Client: The target is a bacterial rhodanese domain-containing protein.

Target sequence: MNILNWLPFGKVPEITVKQLNKTIDHVQILDVRTALEFRQSHIKGAINLPITQFNSAHIAKLNLDPTRPVVTICLSAHRSIPATRQLNKMNFNASQLQGGMREWWRRDQPCVKGD

Starting antibody Fv: VH: EVQLVESGGGLIQPGGSLRLSCAASGLEFDFFIASWVRQAPGKGLEWVSVITLIGNTNYADSVKGRFTISRDNSKNTLYLQMNSLRAEDTAVYYCARTLLPLDSWGQGTLVTVSS VL: DIQMTQSPSSLSASVGDRVTITCQASQDIYSRLNWYQQKPGKAPKLLIYDASKLQTGVPSRFSGSGSGTDFTFTISSLQPEDIATYYCQQRRRLPLTFGQGTRLEIK

Backbone model:
Amino acid sequence: MNILNWLPFGKVPEITVKQLNKTIDHVQILDVRTALEFRQSHIKGAINLPITQFNSAHIAKLNLDPTRPVVTICLSAHRSIPATRQLNKMNFNASQLQGGMREWWRRDQPCVKGD
Amino acid sequence: EVQLVESGGGLIQPGGSLRLSCAASGLEFDFFIASWVRQAPGKGLEWVSVITLIGNTNYADSVKGRFTISRDNSKNTLYLQMNSLRAEDTAVYYCARTLLPLDSWGQGTLVTVSS
Amino acid sequence: DIQMTQSPSSLSASVGDRVTITCQASQDIYSRLNWYQQKPGKAPKLLIYDASKLQTGVPSRFSGSGSGTDFTFTISSLQPEDIATYYCQQRRRLPLTFGQGTRLEIK
Repeated sequence: MNILNWLPFGKVPEITVKQLNKTIDHVQILDVRTALEFRQSHIKGAINLPITQFNSAHIAKLNLDPTRPVVTICLSAHRSIPATRQLNKMNFNASQLQGGMREWWRRDQPCVKGD
Repeated sequence: EVQLVESGGGLIQPGGSLRLSCAASGLEFDFFIASWVRQAPGKGLEWVSVITLIGNTNYADSVKGRFTISRDNSKNTLYLQMNSLRAEDTAVYYCARTLLPLDSWGQGTLVTVSS
Repeated sequence: DIQMTQSPSSLSASVGDRVTITCQASQDIYSRLNWYQQKPGKAPKLLIYDASKLQTGVPSRFSGSGSGTDFTFTISSLQPEDIATYYCQQRRRLPLTFGQGTRLEIK
């Protein structure tokens, strides 16, 4: 991953774990970690699209609902910055999870394993 | 409970401009997508425009380049700036927000474009 | 753009009748379809979302089914207060297009 893609040249929208829990049935969760990281532990219902494959063609194949918010997730809210920017350029309503999966685990939130 | 109230409709000559407002109250969530939908007299519903929470916009082809959707989050207000109005823009204009399964519509405001 | 075709355009039925309205999408929309009711002079009201899920507070006589391109809206036992125009709307892709509407009248 290019270090320049992680530099904060502008903010991306964020939501907290508390906010995500309140809206979990209304949002589309997009986990940009590796497939291995995803299989080990992820949020139920999340879709995995690793940041290394995160382009307009792969995003289009997901058939995301344009009327529902998208929440991007990585380990610690670094890899999800460029993903959030790209989704918003494509006219989605995207935010990243503040603190990523580390914060989710720290708050003892439920996880699932596998694909 | 979310309440949406449109205002700013009226009679205008072709080529004129008008700005519609939609005031929202009762919102508890930051995650909603707001839109304008119109209905010509005796006709069906036509989607006009959408804006995401972060300000991304999309328009129906019939209004693209003439209408501008915007929002002021500090006032919980949605706007539709309508320029270069034509007779075929005559309609009741509704604002709507969607956060499925919650879906809210205002009462509508009439715009009449005639000489 | 995804075109939505409703059938029939108008319908007249008696109280107690089963009423069926169909909606066809020009391309696959999965289950991303809403049904709205609009009574004269009022804003549209959401009845069914995601093709088959009943909105809170909507009577159980209303239902929806289908996926892909073909969708059905049903009123199991028509009531006098169901006089309205009914619209389908796809929500897979912008622009969020509506069907042309079905005007329902009571005999």

Consultant: All structures and binding outcomes here are computed predictions, and none is an experimental measurement.

Client: Numbering sequentially along each chain, with H: for heavy, L: for light and no prefix for the target, what does L:D50T do?

Consultant: It is predicted to impair binding. L:D50, in CDR-L2, forms a salt bridge with R68, and the threonine variant has no reliable pose. Threonine cannot supply the negative charge, which may matter in this setting. The starting design remains the parent sequence, the best so far and the basis for the next trial.

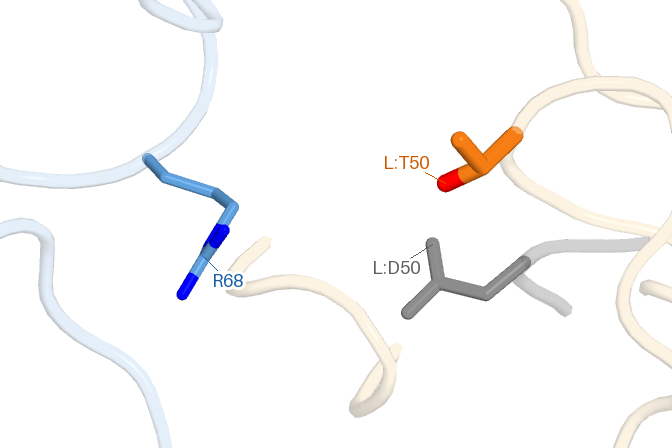
L:D50T beside R68, with the old side chain gray, the new one orange and target residues blue. These views use one predicted model apiece and draw its polar contacts as dashes; a bond that most other predictions lack is treated as absent in the text.

Client: What about L:Y30H, in CDR-L1?

Consultant: Computed binding goes down, so the replacement is dropped. The tyrosine lies against N63 and hydrogen bonds to it. The shorter histidine might not reproduce that fit, but the variant's placement is too uncertain to tell.

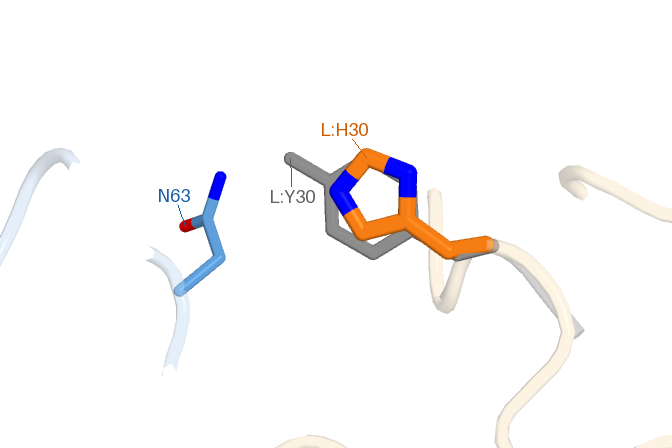
L:Y30H with target residue N63.

Client: How does H:L99A + L:R92I fare?

Consultant: It ranks worse and is set aside. H:L99 in CDR-H3 only grazes H26, while L:R92 in CDR-L3 brushes N63 and P66. Such light contacts do little to explain the result, and no dependable pose emerges to show which replacement is responsible.

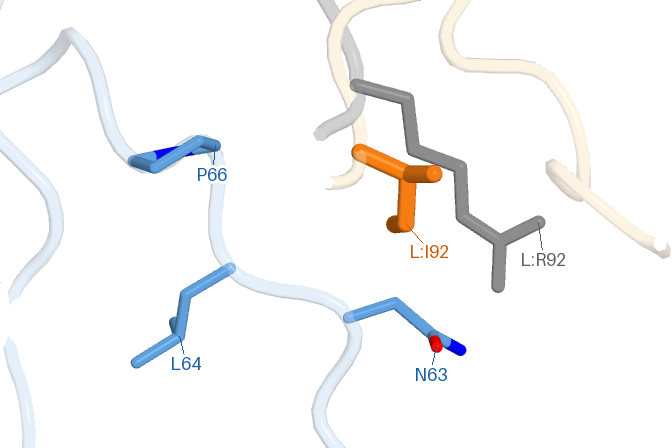
L:R92I near N63, L64 and P66.

Client: And H:I54V + H:L100G?

Consultant: This is expected to be a stronger binder, and it becomes the parent sequence. In CDR-H2, valine keeps the isoleucine's packing against P13 and N88. In CDR-H3, the backbone of H:L100 hydrogen bonds to H26, whereas glycine bonds to T67, including a backbone-to-backbone link. Having no side chain may let the loop approach T67, though the trial does not separate the two replacements.

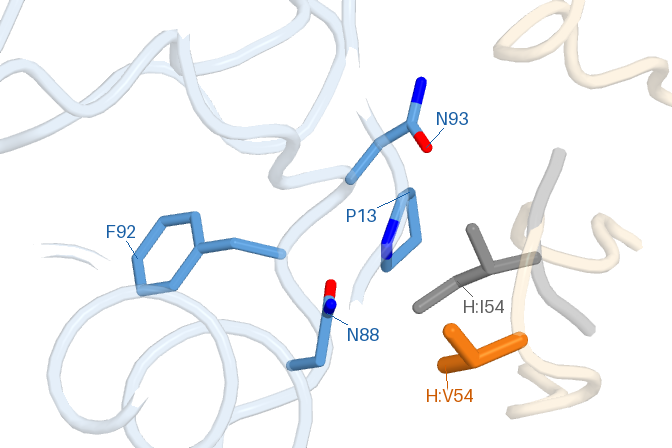
H:I54V among P13, N88, F92 and N93.

Client: What happens with H:I33L, in CDR-H1?

Consultant: Computed binding goes up sharply, and the leucine is carried forward. In the parent sequence, isoleucine rests on N93 alone; leucine also reaches T67, R68 and P69. Nearby, H:F31 gains packing on V27 and V71, and H:T52 on N93, although L:R91 loses a hydrogen bond to T67. Leucine branches farther from the backbone, which probably suits the space between the target's T67 loop and N93 strand.

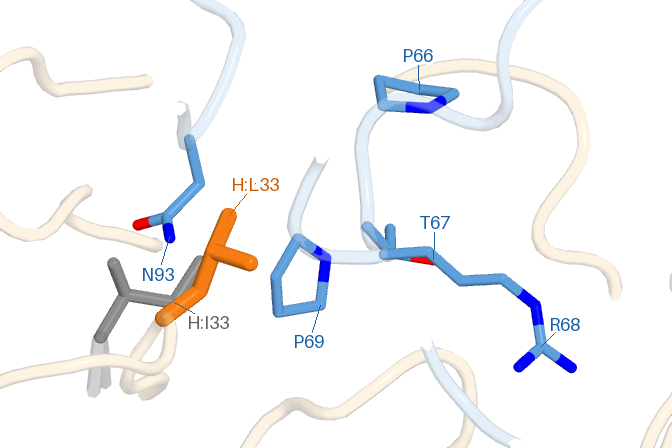
H:I33L with P66, T67, R68, P69 and N93.

Client: What comes of H:L33H + L:R32H + L:R91Y?

Consultant: The combination ranks far worse and is discarded. It removes the leucine spanning T67 to P69 and N93, along with two arginines: L:R32 in CDR-L1, which touches D65 and hydrogen bonds to the N63 backbone, and L:R91 in CDR-L3, which forms a salt bridge with D65. The variant cannot be placed with confidence. Disturbing the packing while withdrawing both positive charges from D65 is a plausible cause, but the shares are unknown.

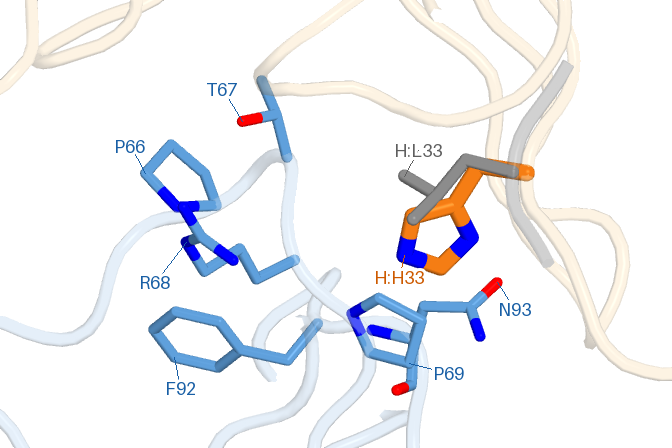
H:L33H near T67, R68, P69 and N93, with the variant laid onto the earlier design's pose.

Client: How about H:F31T + H:N56L + H:L99N, one in each heavy-chain CDR?

Consultant: It is predicted to be very harmful, so the parent sequence stands. H:F31 covers I15, T23, V27, P69 and V71, and its backbone bonds to N93; threonine retains only T23. H:L56 touches N88 but cannot make the asparagine's hydrogen bonds to N91 and the N88 backbone. H:N99 bonds to H26 but gives up P69. The pose shifts, and H:L53 leaves P13 and N93. Lost hydrophobic cover may contribute, though no replacement is isolated.

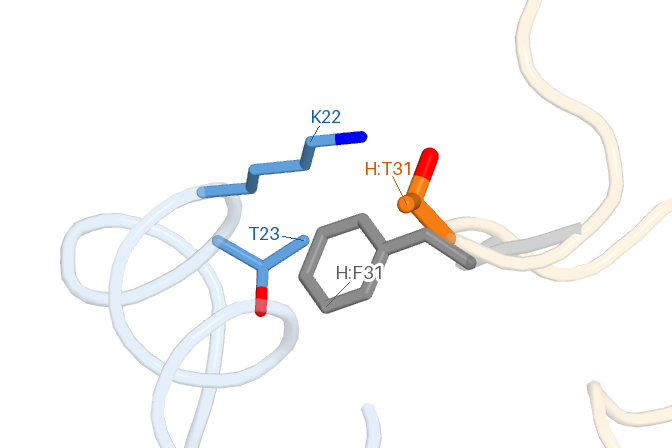
H:F31T near K22 and T23, with the old binder laid onto the new pose.

Client: What is the prediction for H:L27W + H:N56P + L:R32N?

Consultant: A much weaker binder is expected, and none of these is kept. H:27, in CDR-H1, has no lasting target contact with either residue. Proline at H:56 still touches N91 but loses the hydrogen bonds, and the short L:N32 no longer holds N63 or D65. H:L53 also loses its packing on P13 and N93. Losses on both chains probably outweigh new contacts from H:F32 to H26 and L:R92 to N63.

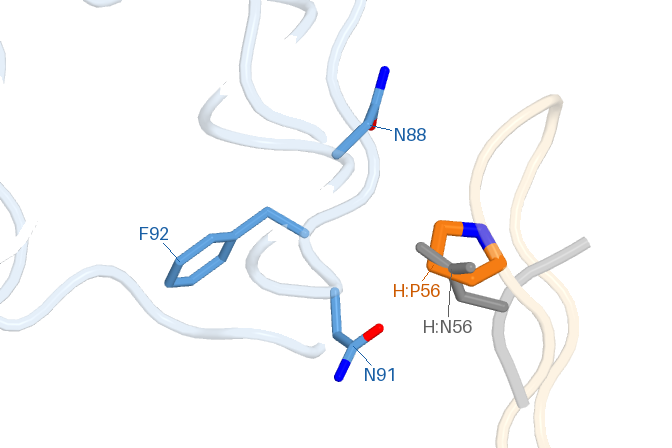
H:N56P beside N88, N91 and F92.

Client: And H:G100R by itself?

Consultant: Computed binding goes down steeply, so glycine stays. Arginine hydrogen bonds to H26, but the backbone links to T67 disappear. H:L33 also slips off P69, H:T52 off N93 and H:N56 off N91. Both leucine and arginine here bond to H26 instead of T67, suggesting that a bulky side chain keeps CDR-H3 from settling against the T67 loop.

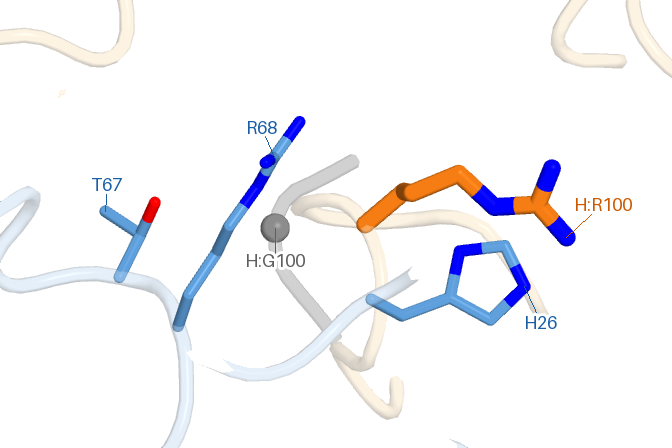
H:G100R with H26, T67 and R68.

Client: What does H:T52Y + H:L99F do?

Consultant: The pair is predicted to impair binding and is not retained. In CDR-H2, tyrosine extends the threonine's contact with N93 to N91 and F92, and bonds to the N91 backbone. Phenylalanine adds T23 to the leucine's H26 and P69. Meanwhile H:F31 loses V71, H:L33 loses P69 and H:N56 loses its packing on N91. One or both rings may gain contacts by crowding their neighbors.

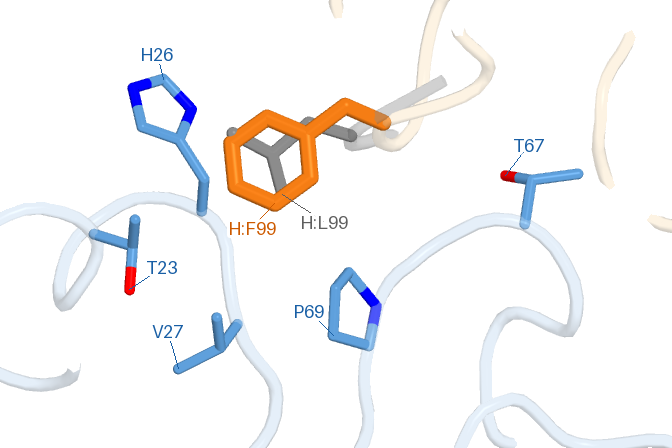
H:L99F among T23, H26, V27, T67 and P69.

Client: How does H:L27S compare?

Consultant: It is predicted to be harmless, with no real gain, so the parent sequence is unchanged. Neither leucine nor serine engages the target consistently, much like the earlier tryptophan. H:F31 loses its contact with T23, apparently at little cost.

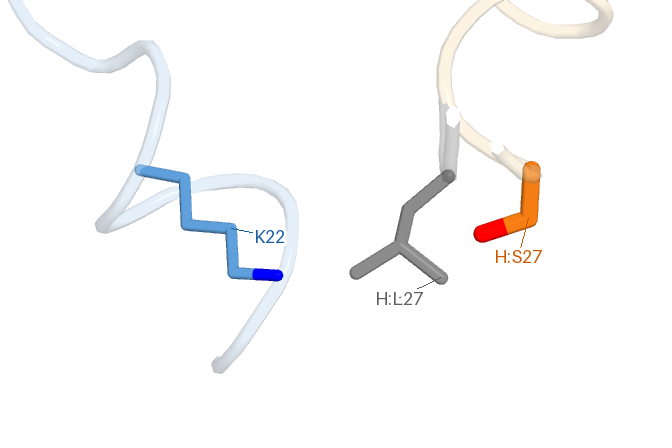
H:L27S near K22.

Client: What about H:L53N, in CDR-H2?

Consultant: This replacement is predicted to be helpful and joins the parent sequence. Leucine packs against P13 and N93, with a backbone hydrogen bond to N93. Asparagine keeps the N93 contacts and trades P13 for hydrogen bonds to S95 and the A94 backbone. The strand offers polar partners here, which an amide can presumably use better than a hydrocarbon side chain.

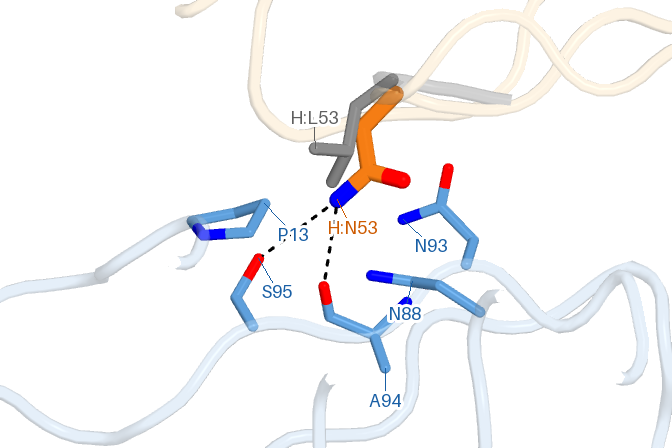
H:L53N with P13, N88, N93, A94 and S95.

Client: And H:N56K, in the same loop?

Consultant: Computed binding holds about level, and asparagine is retained. Lysine lies against N91 without the hydrogen bonds to N91 or the N88 backbone. Those bonds therefore seem dispensable, so their loss alone is unlikely to explain the steep declines in the trials with leucine or proline here.

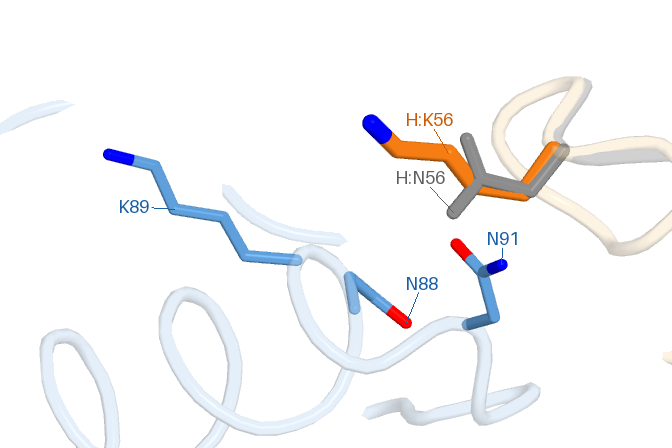
H:N56K near N88, K89 and N91.

Client: What happens with H:D30S + L:Y30S + L:R91H?

Consultant: It ranks better, and all three are carried forward. H:30, in CDR-H1, makes no persistent contact before or after. L:S30 gives up the tyrosine's hold on N63, but L:R92 now bonds to that residue, so the tyrosine is not essential in this setting. L:R91 pairs with D65 while sitting close to the positive R68; histidine hydrogen bonds to D65 and may ease that repulsion. H:L33 gains a backbone bond to N93 and L:L94 meets T67, while H:G100 keeps only its backbone-to-backbone link with T67. The credit belongs to the set.

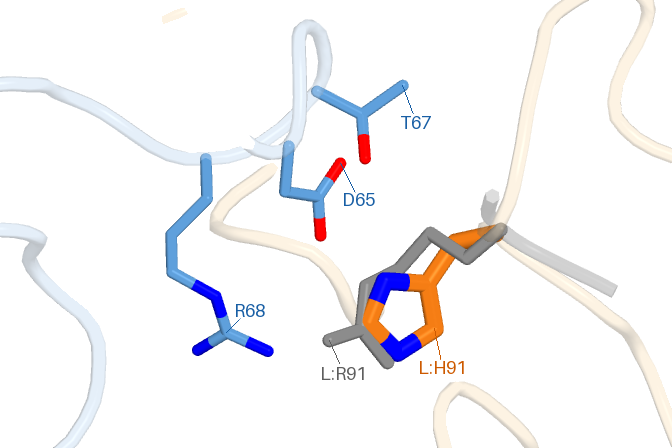
L:R91H beside D65, T67 and R68.

Client: What does H:L33I do in this parent sequence?

Consultant: Computed binding goes down, so leucine remains. Isoleucine now touches the same T67, R68, P69 and N93, but the backbone hydrogen bond to N93 is gone, and L:L94 leaves T67. Branching next to the backbone may hinder that bond. Leucine is thus favored over its isomer in two different backgrounds.

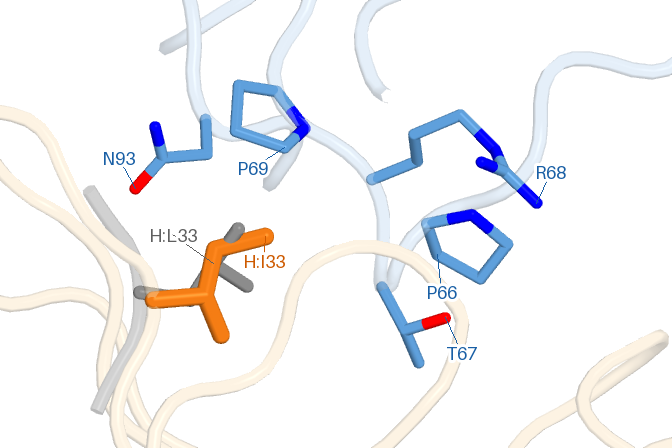
H:L33I with P66, T67, R68, P69 and N93.

Client: How does H:F31L + H:T98L + L:D50S fare?

Consultant: The combination is predicted to improve binding and becomes the parent sequence. H:L31 loses the phenylalanine's contact with Q19 but keeps I15 and the backbone bond to N93. In CDR-H3, H:L98 packs against T67, which threonine only skims. L:S50 gives up the salt bridge with R68. Elsewhere, L:R32 gains a salt bridge with D65, L:H91 bonds to T67 and H:P101 meets H26, while L:L94 and L:L96 leave T67 and H:L33 leaves P69.

Losing the aspartate hurts the prediction in the first trial, yet is tolerated here. Perhaps it matters less without L:R91 near R68, or the other replacements offset its cost; the trial cannot tell these apart.

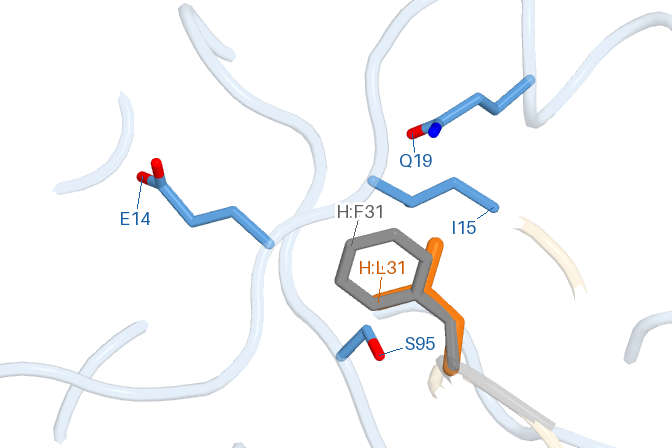
H:F31L near E14, I15, Q19 and S95.

Client: And H:T52N?

Consultant: It is expected to be a weaker binder, so threonine stays. Asparagine keeps the packing on N93 and adds a hydrogen bond to the F92 backbone, but H:L33 loses R68. As in the tyrosine trial, a larger residue here accompanies lost packing at H:33, hinting that space is tight.

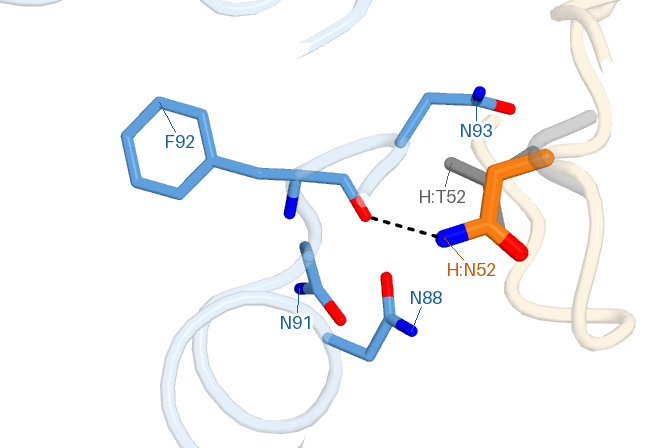
H:T52N among N88, N91, F92 and N93.

Client: Which design comes out best overall?

Consultant: The parent sequence formed by H:F31L + H:T98L + L:D50S, which ranks far better than the start and has a confidently predicted interface. Altogether it carries H:D30S + H:F31L + H:I33L + H:L53N + H:I54V + H:T98L + H:L100G + L:Y30S + L:D50S + L:R91H.

Final sequence: VH: EVQLVESGGGLIQPGGSLRLSCAASGLEFSLFLASWVRQAPGKGLEWVSVITNVGNTNYADSVKGRFTISRDNSKNTLYLQMNSLRAEDTAVYYCARLLGPLDSWGQGTLVTVSS VL: DIQMTQSPSSLSASVGDRVTITCQASQDISSRLNWYQQKPGKAPKLLIYSASKLQTGVPSRFSGSGSGTDFTFTISSLQPEDIATYYCQQHRRLPLTFGQGTRLEIK

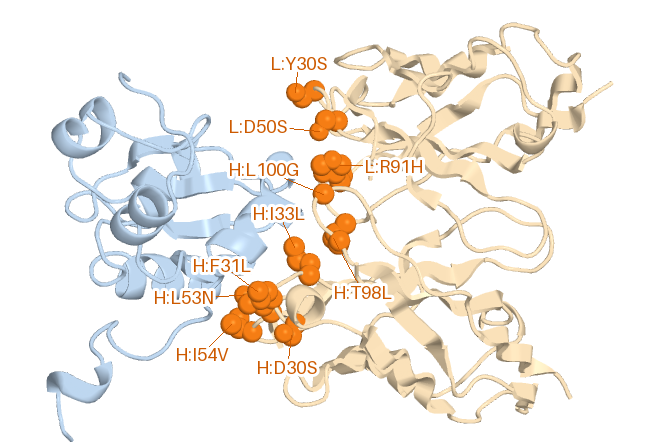
The whole final complex, with the target pale blue, the binder pale orange and side chains that differ from the start as orange spheres.

Client: What does this target want from a binder?

Consultant: The predictions favor a close fit to the D65–P69 loop and the N93–S95 strand. The clearest preferences are leucine at H:33 to span the two, glycine at H:100 for a backbone bond to T67, asparagine at H:53 for hydrogen bonds along the strand, and compact threonine at H:52 against N93.

Around these, the best design has hydrophobic residues at H:31 and H:32 over I15, H:54 against P13 and N88, H:98 against T67, and H:99 over H26 and P69. Arginine at L:32 and histidine at L:91 engage D65, and H:E28 pairs with K22. These choices are less certain, since none is tested alone. H:27 tolerates serine, and H:56 lysine.

The predictions argue against bulk at H:100, larger residues at H:52, isoleucine at H:33 and probably removing both positive charges near D65. An added contact is worth little when neighboring residues lose their fit.